Sigma-70 region 2 and a nanobody: trials at the interface

What does a binder do with an exposed tryptophan? The one considered here lies near the start of Sigma-70 region 2, a bacterial domain from the protein family that guides RNA polymerase to promoters. The binder is a nanobody, a single antibody domain that reaches its target mostly through three loops, CDR1, CDR2 and CDR3. All structures and outcomes below are computed; none has been measured.

Target, Sigma-70 region 2: MTWDTVALIGRAHQGDKEARDILFHENTGLIYSVAHRFLGRGAEMEDLFQIGSIGLLKAVDKFDLSYDVKFSTYAVPMIAGEIKRFLRDDGMLKVSRSIKRKSISHL
Starting nanobody: QVQLQESGGGLVEAGGSLRLSCLGSGLTSSIVVTGWFRQAPGKEREFVASITTEGGATNYADSVKGRFTISRDNAKNTVYLQMSSLKPEDTAVYYCAGALLRSPDVWGQGTQVTVSS

This is the structural model for those sequences.
Amino acid sequence: MTWDTVALIGRAHQGDKEARDILFHENTGLIYSVAHRFLGRGAEMEDLFQIGSIGLLKAVDKFDLSYDVKFSTYAVPMIAGEIKRFLRDDGMLKVSRSIKRKSISHL
Amino acid sequence: QVQLQESGGGLVEAGGSLRLSCLGSGLTSSIVVTGWFRQAPGKEREFVASITTEGGATNYADSVKGRFTISRDNAKNTVYLQMSSLKPEDTAVYYCAGALLRSPDVWGQGTQVTVSS
């Protein structure tokens, strides 16, 4: 793991919000990579990205620099876990534009 | 402001040991990670080891794993690099660096380590 990444994680854990944002934005590629595996299961990439972003932010906040792994090794399962939980909890999501709309009867 | 000063460099035989110190002064509470780097003549500066201020988490370059140990003494504002099983290729100027909260990194002036064969 590079010094720049170690320094950003250290700053983020000490409350540096700019460092946290940089870590997130530099690692959004992980969200796309993981989310791609879940396409065709009733959710669009936009939705999968929003859900996966929760996982990435948790990974940024919870990663311990004493772990002997790369940040990506820790973050990928966290991202995948959020997406799997979302798809499982809401059952089969169909995100076709012709079918998808807000439903008050569901709420 | 934060200042860092390295010490403990010198000449040592291959297979020997040496302990470097990085003394912090000024607003040292703003240091979130301390690192050691080295630069041999004609080569780029390379990362050696780091330690977090909170939690004491360590990270090492592959070339020094199992031989070097980084540690911190908060009461003395000092970070140590214990070097063991030294090789001629460890010969370099060693630099201490601090990552600061909301400020650019701070660097020491360096200390020479020379490992003779």

Numbering runs sequentially along each chain. The tryptophan is the target's Trp3. It shares a helical face with Asp4, Val6, Ala7, Gly10, Arg11 and Gln14, flanked by loop residues Met1, Thr2, Gly15, Asp16, Leu65 and Ser66. In the starting model, the binder's Val33, Phe37, Phe47, Ala99 and Asp105 all meet Trp3. Asp105 also pairs with the target's Arg11, Val32 lies over Gly10, Arg11 and Gln14, and Ala57 touches Leu65 and Ser66. This design is the first baseline. Each trial alters the current baseline, and a variant replaces it only if it is predicted to be better.

1. Problem: Are p.Gly98Asn and p.Asp105Pro, both in CDR3, deleterious to binding of the target when made together? Solution: Yes, strongly deleterious, by prediction. In the baseline, Asp105 hydrogen-bonds to the target's Trp3 and forms a salt bridge with its Arg11, while Gly98 only grazes Trp3. The variant has no reliably modelled position on the target, so its new contacts cannot be read. Proline's side chain has neither charge nor polar group, which may explain part of the loss, but the pair is not separated. The baseline stays.

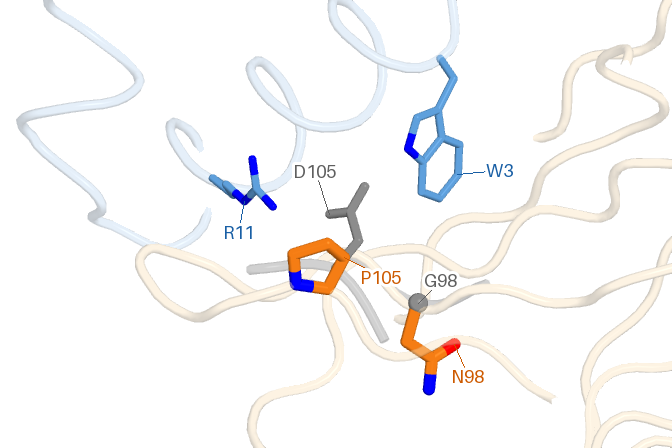
Binder substitutions p.Gly98Asn and p.Asp105Pro laid onto the earlier design's pose, with the old side chains gray, the new ones orange, and target residues Trp3 and Arg11 blue. Only one of the repeated predictions is pictured each time, with dashes for its possible hydrogen bonds; the discussion ignores those that don't recur across predictions.

2. Problem: How does p.Glu54Ser, in CDR2, change affinity for the target? Solution: It probably leaves it about unchanged, the model predicts. Glu54 makes only slight contact with the target's Gln14, and Ser54 does the same. A residue that contributes little can presumably be exchanged at little cost. The baseline stays, with Glu54 in place.

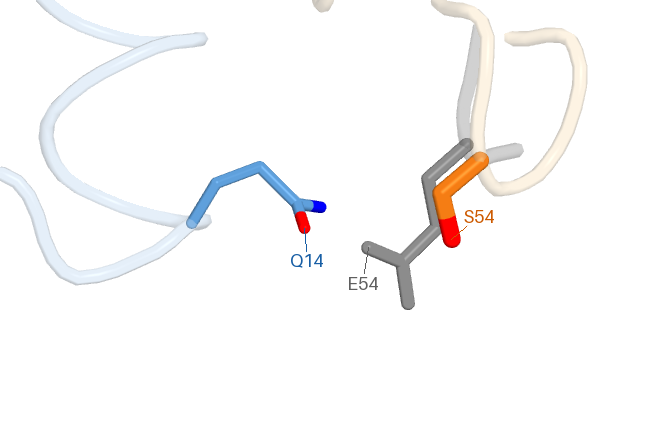
Binder substitution p.Glu54Ser beside the target's Gln14.

3. Problem: What's the verdict on p.Val32Thr in CDR1 together with p.Ala99Gln in CDR3? Solution: Unfavourable, with much weaker binding predicted. Val32 lies over the target's Gly10, Arg11 and Gln14, and Ala99 sits against Trp3 and Ala7. With both replaced, the model cannot place the binder dependably. Both new side chains are more polar, and glutamine is also much larger than alanine, which may suit these close contacts poorly. Which one matters more is unknown. The baseline stays.

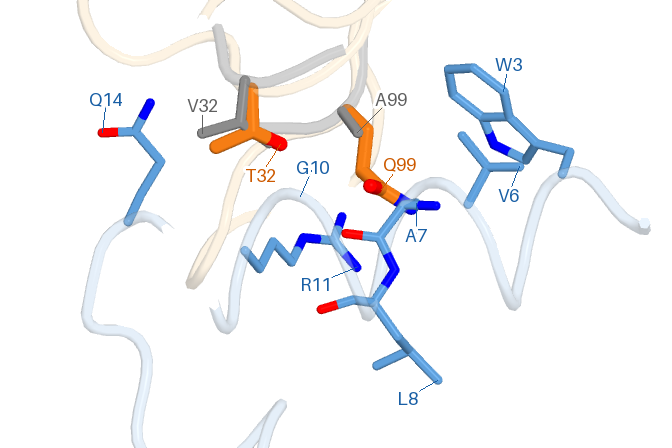
Binder substitutions p.Val32Thr and p.Ala99Gln laid onto the earlier design's pose, near target residues Trp3, Ala7, Gly10, Arg11 and Gln14.

4. Problem: Would ordering p.Ala57Val, in CDR2, with p.Leu101Ile, in CDR3, give me a better binder than I have now? Solution: Yes, a better binder, according to the prediction. Val57 keeps Ala57's place against the target's Leu65 and Ser66. Residue 101, which touched only Asp16, now reaches Gln14 as well. Nearby, the binder's Arg102 gains hydrogen bonds to Gly15 and Asp16, and Ala97 meets Trp3; Thr52's contact with Leu65 and Lys65's salt bridge with Asp68 disappear. The added CDR3 contacts may outweigh those losses, though credit cannot be divided between the two substitutions. This variant becomes the baseline.

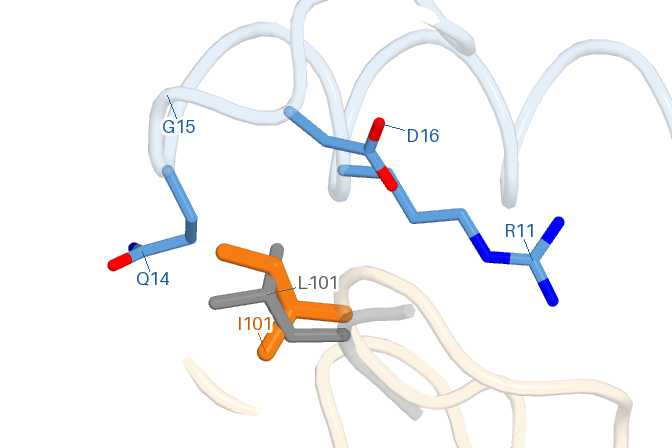
Binder substitution p.Leu101Ile near target residues Arg11, Gln14, Gly15 and Asp16.

5. Problem: Good or bad for binding: p.Gly35Pro in CDR1 with p.Asp105Ser in CDR3? Solution: Bad, and by a wide margin in the prediction. Gly35 has only marginal contact with the target's Trp3, whereas Asp105 bonds to Trp3 and pairs with Arg11. No trustworthy arrangement emerges for the variant. Serine is polar but uncharged, so it cannot replace the salt bridge; proline, far more rigid than glycine, may do harm of its own. The baseline stays.

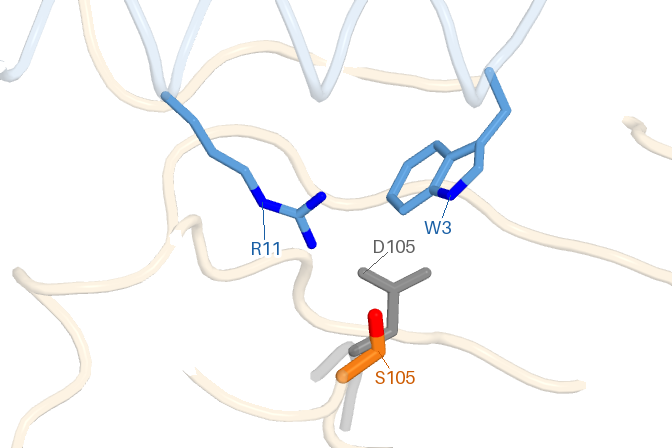
Binder substitution p.Asp105Ser laid onto the earlier design's pose, near target residues Trp3 and Arg11.

6. Problem: Is p.Ser50Tyr, in CDR2, deleterious to binding of the target? Solution: No; it is predicted to be advantageous. Ser50 touches the target's Trp3. Tyr50 keeps that contact, adds Val6, and hydrogen-bonds through its side chain to the backbone of Met1. Thr52 regains Leu65, while Phe47 loses Trp3 and Glu54 loses a hydrogen bond to Gln14. Since this substitution stands alone, the gain is its own, probably because tyrosine combines a broad aromatic ring with a polar hydroxyl. This variant becomes the baseline.

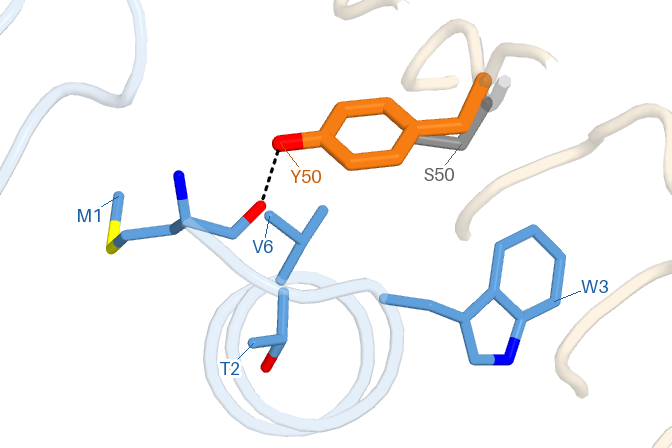
Binder substitution p.Ser50Tyr near target residues Met1, Thr2, Trp3 and Val6.

7. Problem: How do p.Val33Ser, in CDR1, and p.Gly98Asp, in CDR3, change affinity for the target? Solution: Together they probably lower it a great deal, by prediction. Val33 nestles among the target's Trp3, Val6 and Ala7; Gly98 merely brushes Trp3. The model finds no dependable position for the variant. Small, polar serine offers such greasy neighbours less than valine does, a plausible reason, though the new charge at residue 98 may share the blame. The baseline stays.

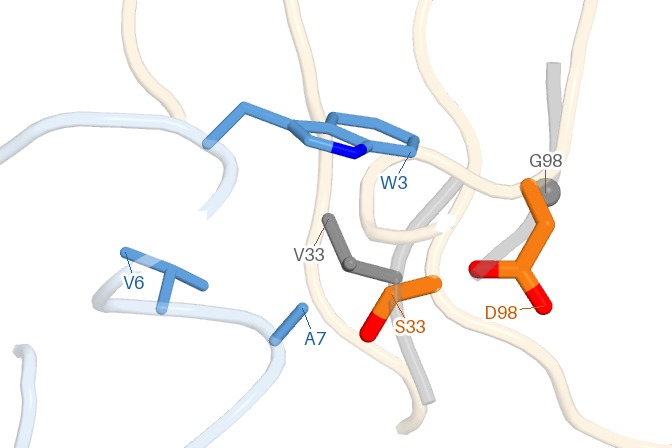
Binder substitutions p.Val33Ser and p.Gly98Asp laid onto the earlier design's pose, near target residues Trp3, Val6 and Ala7.

8. Problem: What's the verdict on p.Val33Ile, in CDR1, with p.Asp105Val, in CDR3? Solution: Unfavourable, with far weaker binding predicted. Isoleucine is as greasy as the valine that sits on the target's Trp3, Val6 and Ala7. Valine at 105, however, can neither hydrogen-bond to Trp3 through its side chain nor pair with Arg11 as Asp105 does. That is the more obvious chemical loss, but with the pose itself uncertain, Ile33 is not cleared. The baseline stays.

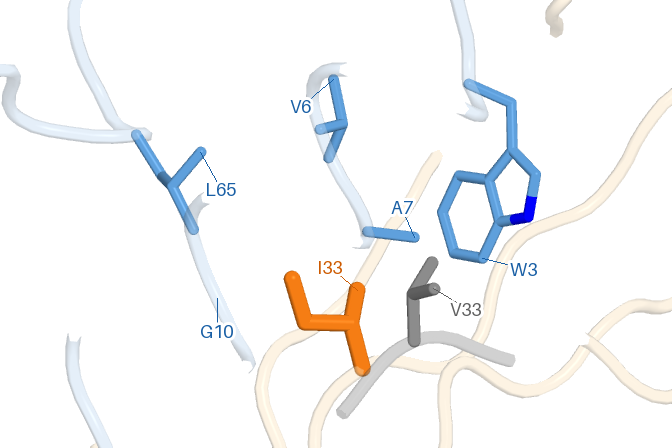
Binder substitution p.Val33Ile near target residues Trp3, Val6, Ala7, Gly10 and Leu65.

9. Problem: Would ordering p.Tyr50Phe, in CDR2, with p.Gly98Ile, in CDR3, give me a better binder than I have now? Solution: No, a worse binder, the model predicts. Phe50 keeps the ring but lacks the hydroxyl, and the hydrogen bond to the target's Met1 backbone is gone. The ring now lies against Val6 and Leu65 rather than Trp3 and Val6. The binder's Asn59 also loses its bond to Met1, and Thr52 its contact with Leu65. Ile98 touches Trp3 as lightly as Gly98 did, yet its bulk could still contribute. The baseline stays.

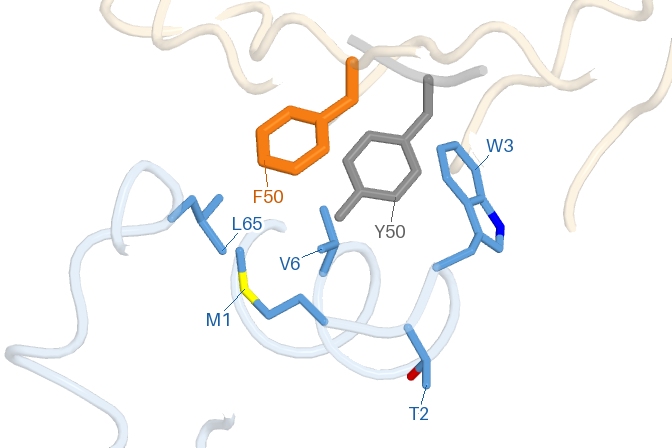
Binder substitution p.Tyr50Phe near target residues Met1, Trp3, Val6 and Leu65.

10. Problem: Good or bad for binding: p.Tyr50Ser with p.Val57Gly, both in CDR2? Solution: Bad, in the prediction. Ser50 still meets the target's Trp3 but gives up Val6 and the bond to Met1. Gly57 loses Leu65 and keeps only a trace of Ser66. Val32 and Phe47 pick up contacts with Gln14 and Trp3, evidently not enough to compensate. Both positions lose side-chain bulk, a likely common cause. The baseline stays.

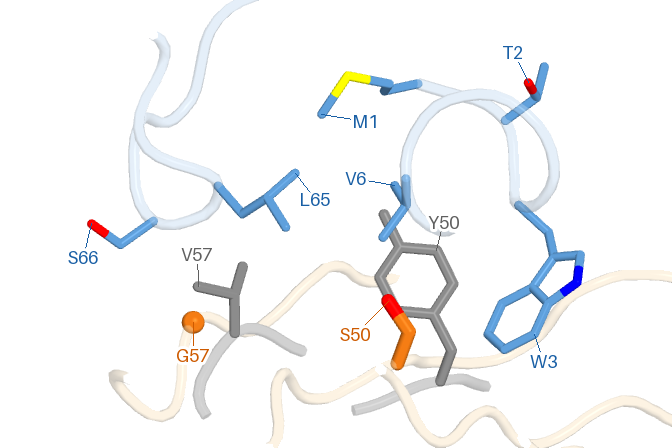
Binder substitutions p.Tyr50Ser and p.Val57Gly near target residues Met1, Trp3, Val6, Leu65 and Ser66.

11. Problem: Are p.Gly35Ser, in CDR1, and p.Tyr50Gly, in CDR2, deleterious to binding of the target? Solution: Yes, severely deleterious as a pair, by prediction. Tyr50 supplies contacts with the target's Trp3 and Val6 and the bond to Met1; glycine has no side chain with which to make them. Gly35 barely meets Trp3, so its part is harder to judge. The variant's placement is too uncertain to show more. The baseline stays.

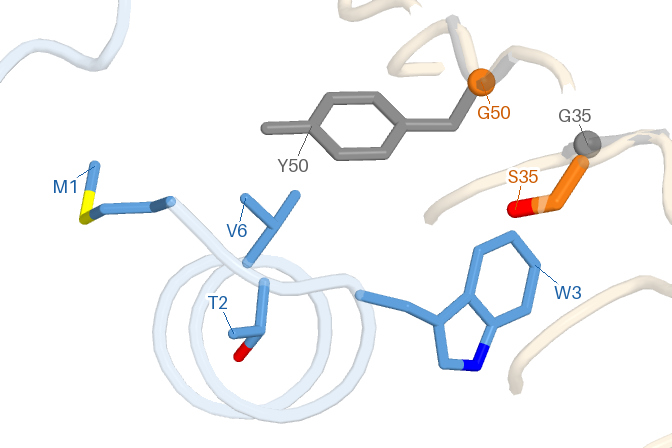
Binder substitutions p.Gly35Ser and p.Tyr50Gly laid onto the earlier design's pose, near target residues Met1, Thr2, Trp3 and Val6.

12. Problem: How do p.Ala99Met and p.Asp105Pro, both in CDR3, change affinity for the target? Solution: They probably lower it, the prediction says. Met99 stays on the target's Trp3 and adds Ala7, and Ile101 regains Asp16. Pro105, though, has no lasting contact where Asp105 bonded to Trp3 and paired with Arg11. The decline fits that loss, but methionine's extra size cannot be excluded. The baseline stays.

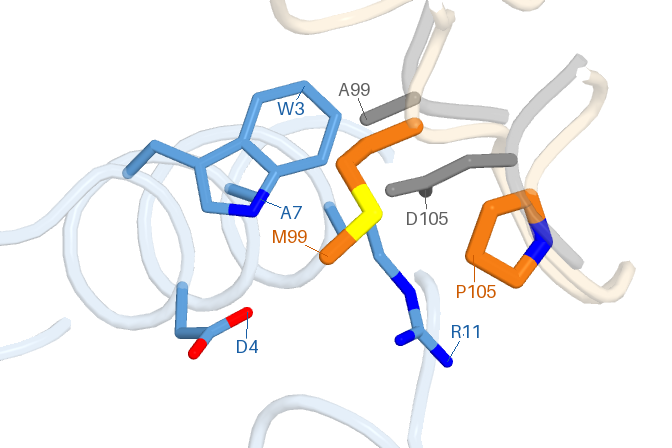
Binder substitutions p.Ala99Met and p.Asp105Pro near target residues Trp3, Asp4, Ala7 and Arg11.

13. Problem: What's the verdict on p.Ala99Glu, in CDR3? Solution: Unfavourable, with much weaker binding predicted. Ala99 is a small, nonpolar residue resting on the target's Trp3. Glutamate is longer and negatively charged, and the model can no longer settle the binder on the target. Here nothing else changes, so the harm belongs to this substitution; a charge beside the tryptophan is probably poorly accommodated. The baseline stays.

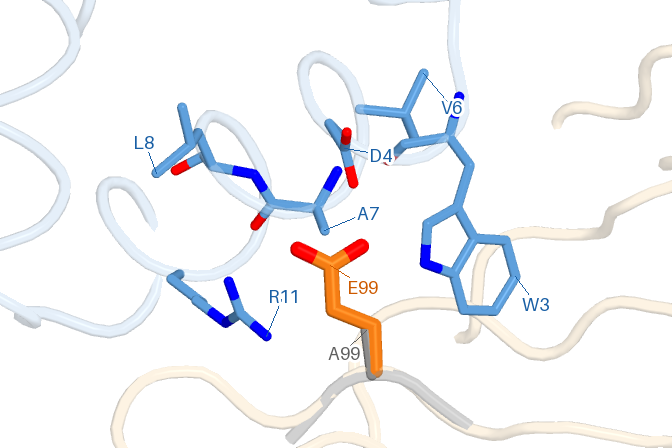
Binder substitution p.Ala99Glu laid onto the earlier design's pose, near target residues Trp3, Asp4, Ala7 and Arg11.

14. Problem: Would ordering p.Leu100Tyr with p.Arg102Thr, both in CDR3, give me a better binder than I have now? Solution: No, a worse binder, by prediction. Residue 100 holds the target's Arg11 through its backbone, and that hydrogen bond survives the change to tyrosine. Arg102 lies against Asp16, while Thr102 finds no stable partner. Losing a long, positively charged side chain beside an acidic residue is a reasonable explanation, although Tyr100 may also play a part. The baseline stays.

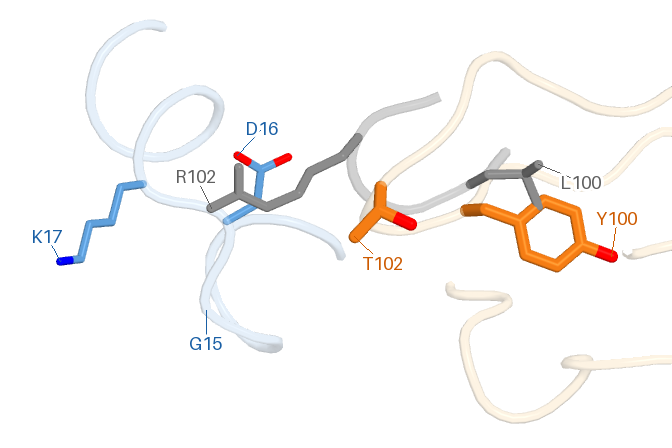
Binder substitutions p.Leu100Tyr and p.Arg102Thr near target residues Gly15, Asp16 and Lys17.

15. Problem: Good or bad for binding: p.Gly98Glu with p.Leu100Ala, both in CDR3? Solution: Bad, the model predicts. At the altered positions little seems to happen: Glu98 touches the target's Trp3 as faintly as Gly98 did, and Ala100 keeps the backbone bond to Arg11. The losses lie elsewhere, where Tyr50 and Asn59 both drop their hydrogen bonds to Met1. Ile101 gains Asp16. The contacts do not show how the substitutions cause this. The baseline stays.

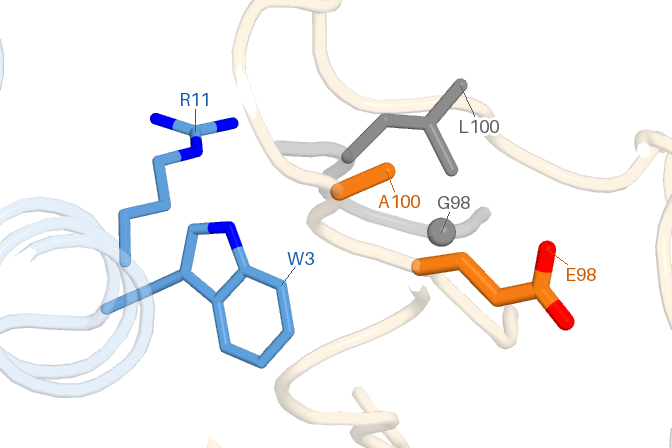
Binder substitutions p.Gly98Glu and p.Leu100Ala near target residues Trp3 and Arg11.

16. Problem: Are p.Val33Leu, in CDR1, and p.Ala97Lys, in CDR3, deleterious to binding of the target? Solution: No; together they are predicted to be advantageous. Leu33 keeps Val33's contacts with the target's Trp3, Val6 and Ala7, and Lys97 stays against Trp3 as Ala97 did. Ile101 gains Asp16, but Thr52 loses Leu65, Asn59 loses its bond to Met1, and Asp105 now lies near the like-charged Asp4. So mixed a balance does not really explain the gain, nor say which substitution brings it. This variant becomes the baseline.

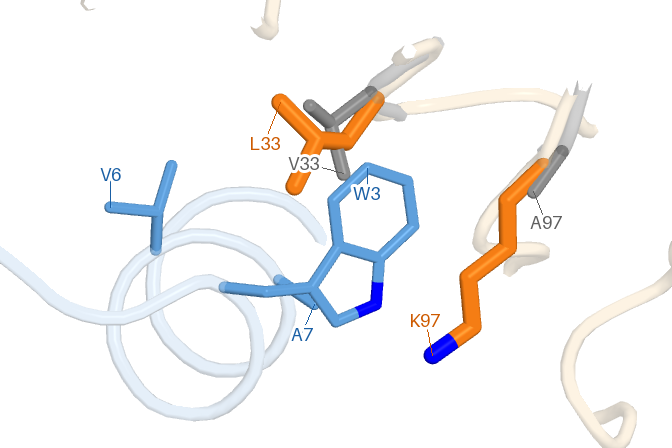
Binder substitutions p.Val33Leu and p.Ala97Lys near target residues Trp3, Val6 and Ala7.

17. Problem: How do p.Glu54Tyr, in CDR2, and p.Asp105Glu, in CDR3, change affinity for the target? Solution: They probably raise it, by prediction. Glu54 scarcely meets the target's His13 and Gln14; Tyr54 lies firmly against Gln14. Glu105 keeps the hydrogen bond to Trp3 and the awkward closeness to Asp4, but the salt bridge with Arg11 is no longer seen. Val32 gains Gln14 and Ala99 gains Ala7. Tyrosine's larger surface may help, though the two substitutions are not tested apart. This variant becomes the baseline.

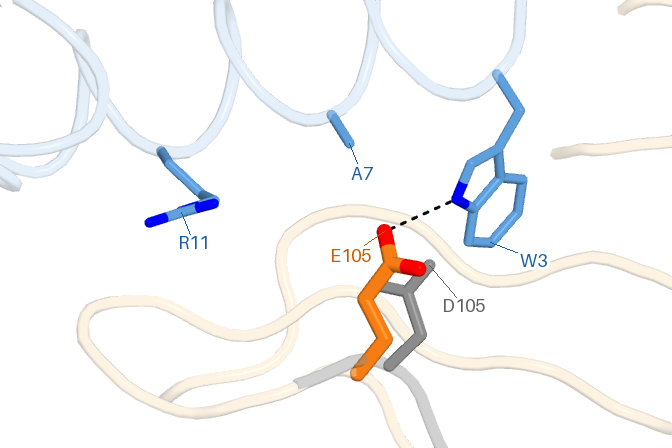
Binder substitution p.Asp105Glu near target residues Trp3, Ala7 and Arg11.

18. Problem: What's the verdict on p.Ala99Asp with p.Ile101Lys, both in CDR3? Solution: Unfavourable, with far weaker binding predicted. Ala99 sits on the target's Trp3 and Ala7, and Ile101 on Arg11 and Gln14. The substitutions put a negative charge at the first site and a positive one at the second, where Arg11 is already positive. Either could be harmful, and the model offers no credible pose to decide between them. The baseline stays.

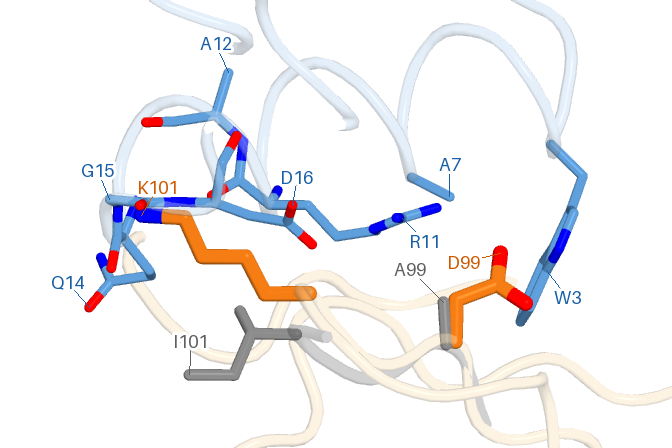
Binder substitutions p.Ala99Asp and p.Ile101Lys laid onto the earlier design's pose, near target residues Trp3, Ala7, Arg11, Gln14 and Asp16.

The best design overall is therefore the variant from trial 17, predicted to bind far better than the starting nanobody.

Final nanobody: QVQLQESGGGLVEAGGSLRLSCLGSGLTSSIVLTGWFRQAPGKEREFVAYITTYGGVTNYADSVKGRFTISRDNAKNTVYLQMSSLKPEDTAVYYCKGALIRSPEVWGQGTQVTVSS

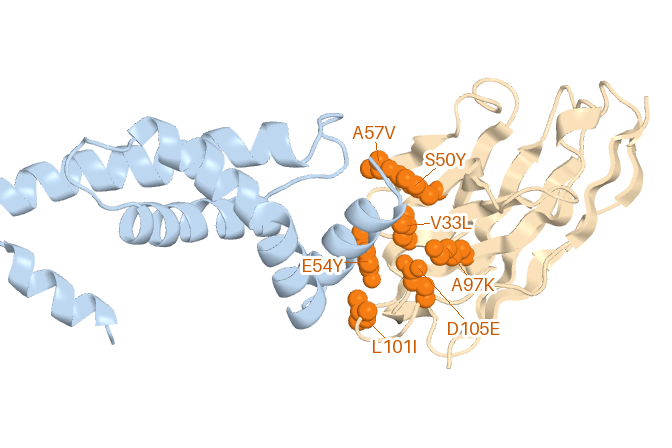
The whole final complex, with the target pale blue, the binder pale orange, and the side chains that differ from the start shown as orange spheres.

What, then, does this target want from a binder? Above all, the predictions favor covering Trp3 with nonpolar and aromatic side chains. At position 50 they favor tyrosine, which joins ring contact to a hydrogen bond with Met1; phenylalanine, serine and glycine all fare worse, though each was tried with a partner. At 99 they favor small, uncharged alanine: glutamate alone is very harmful, and no other replacement tried there belongs to an improved design. At 33 a greasy residue seems suitable, with leucine in the best design and isoleucine unresolved.

Around that center, valine at 32 and 57, tyrosine at 54 and isoleucine at 101 suit Gln14, Leu65 and their neighbours, while arginine at 102 suits Gly15 and Asp16. Position 105 appears to need an acid that can bond to Trp3; proline, serine and valine appear only in weakened variants. Lysine at 97 is tolerated, its own benefit unproven. The predictions advise against charge at 99 and, more tentatively, against lysine at 101 or any change to the glycines at 35 and 98, since every such change was tested only in combination.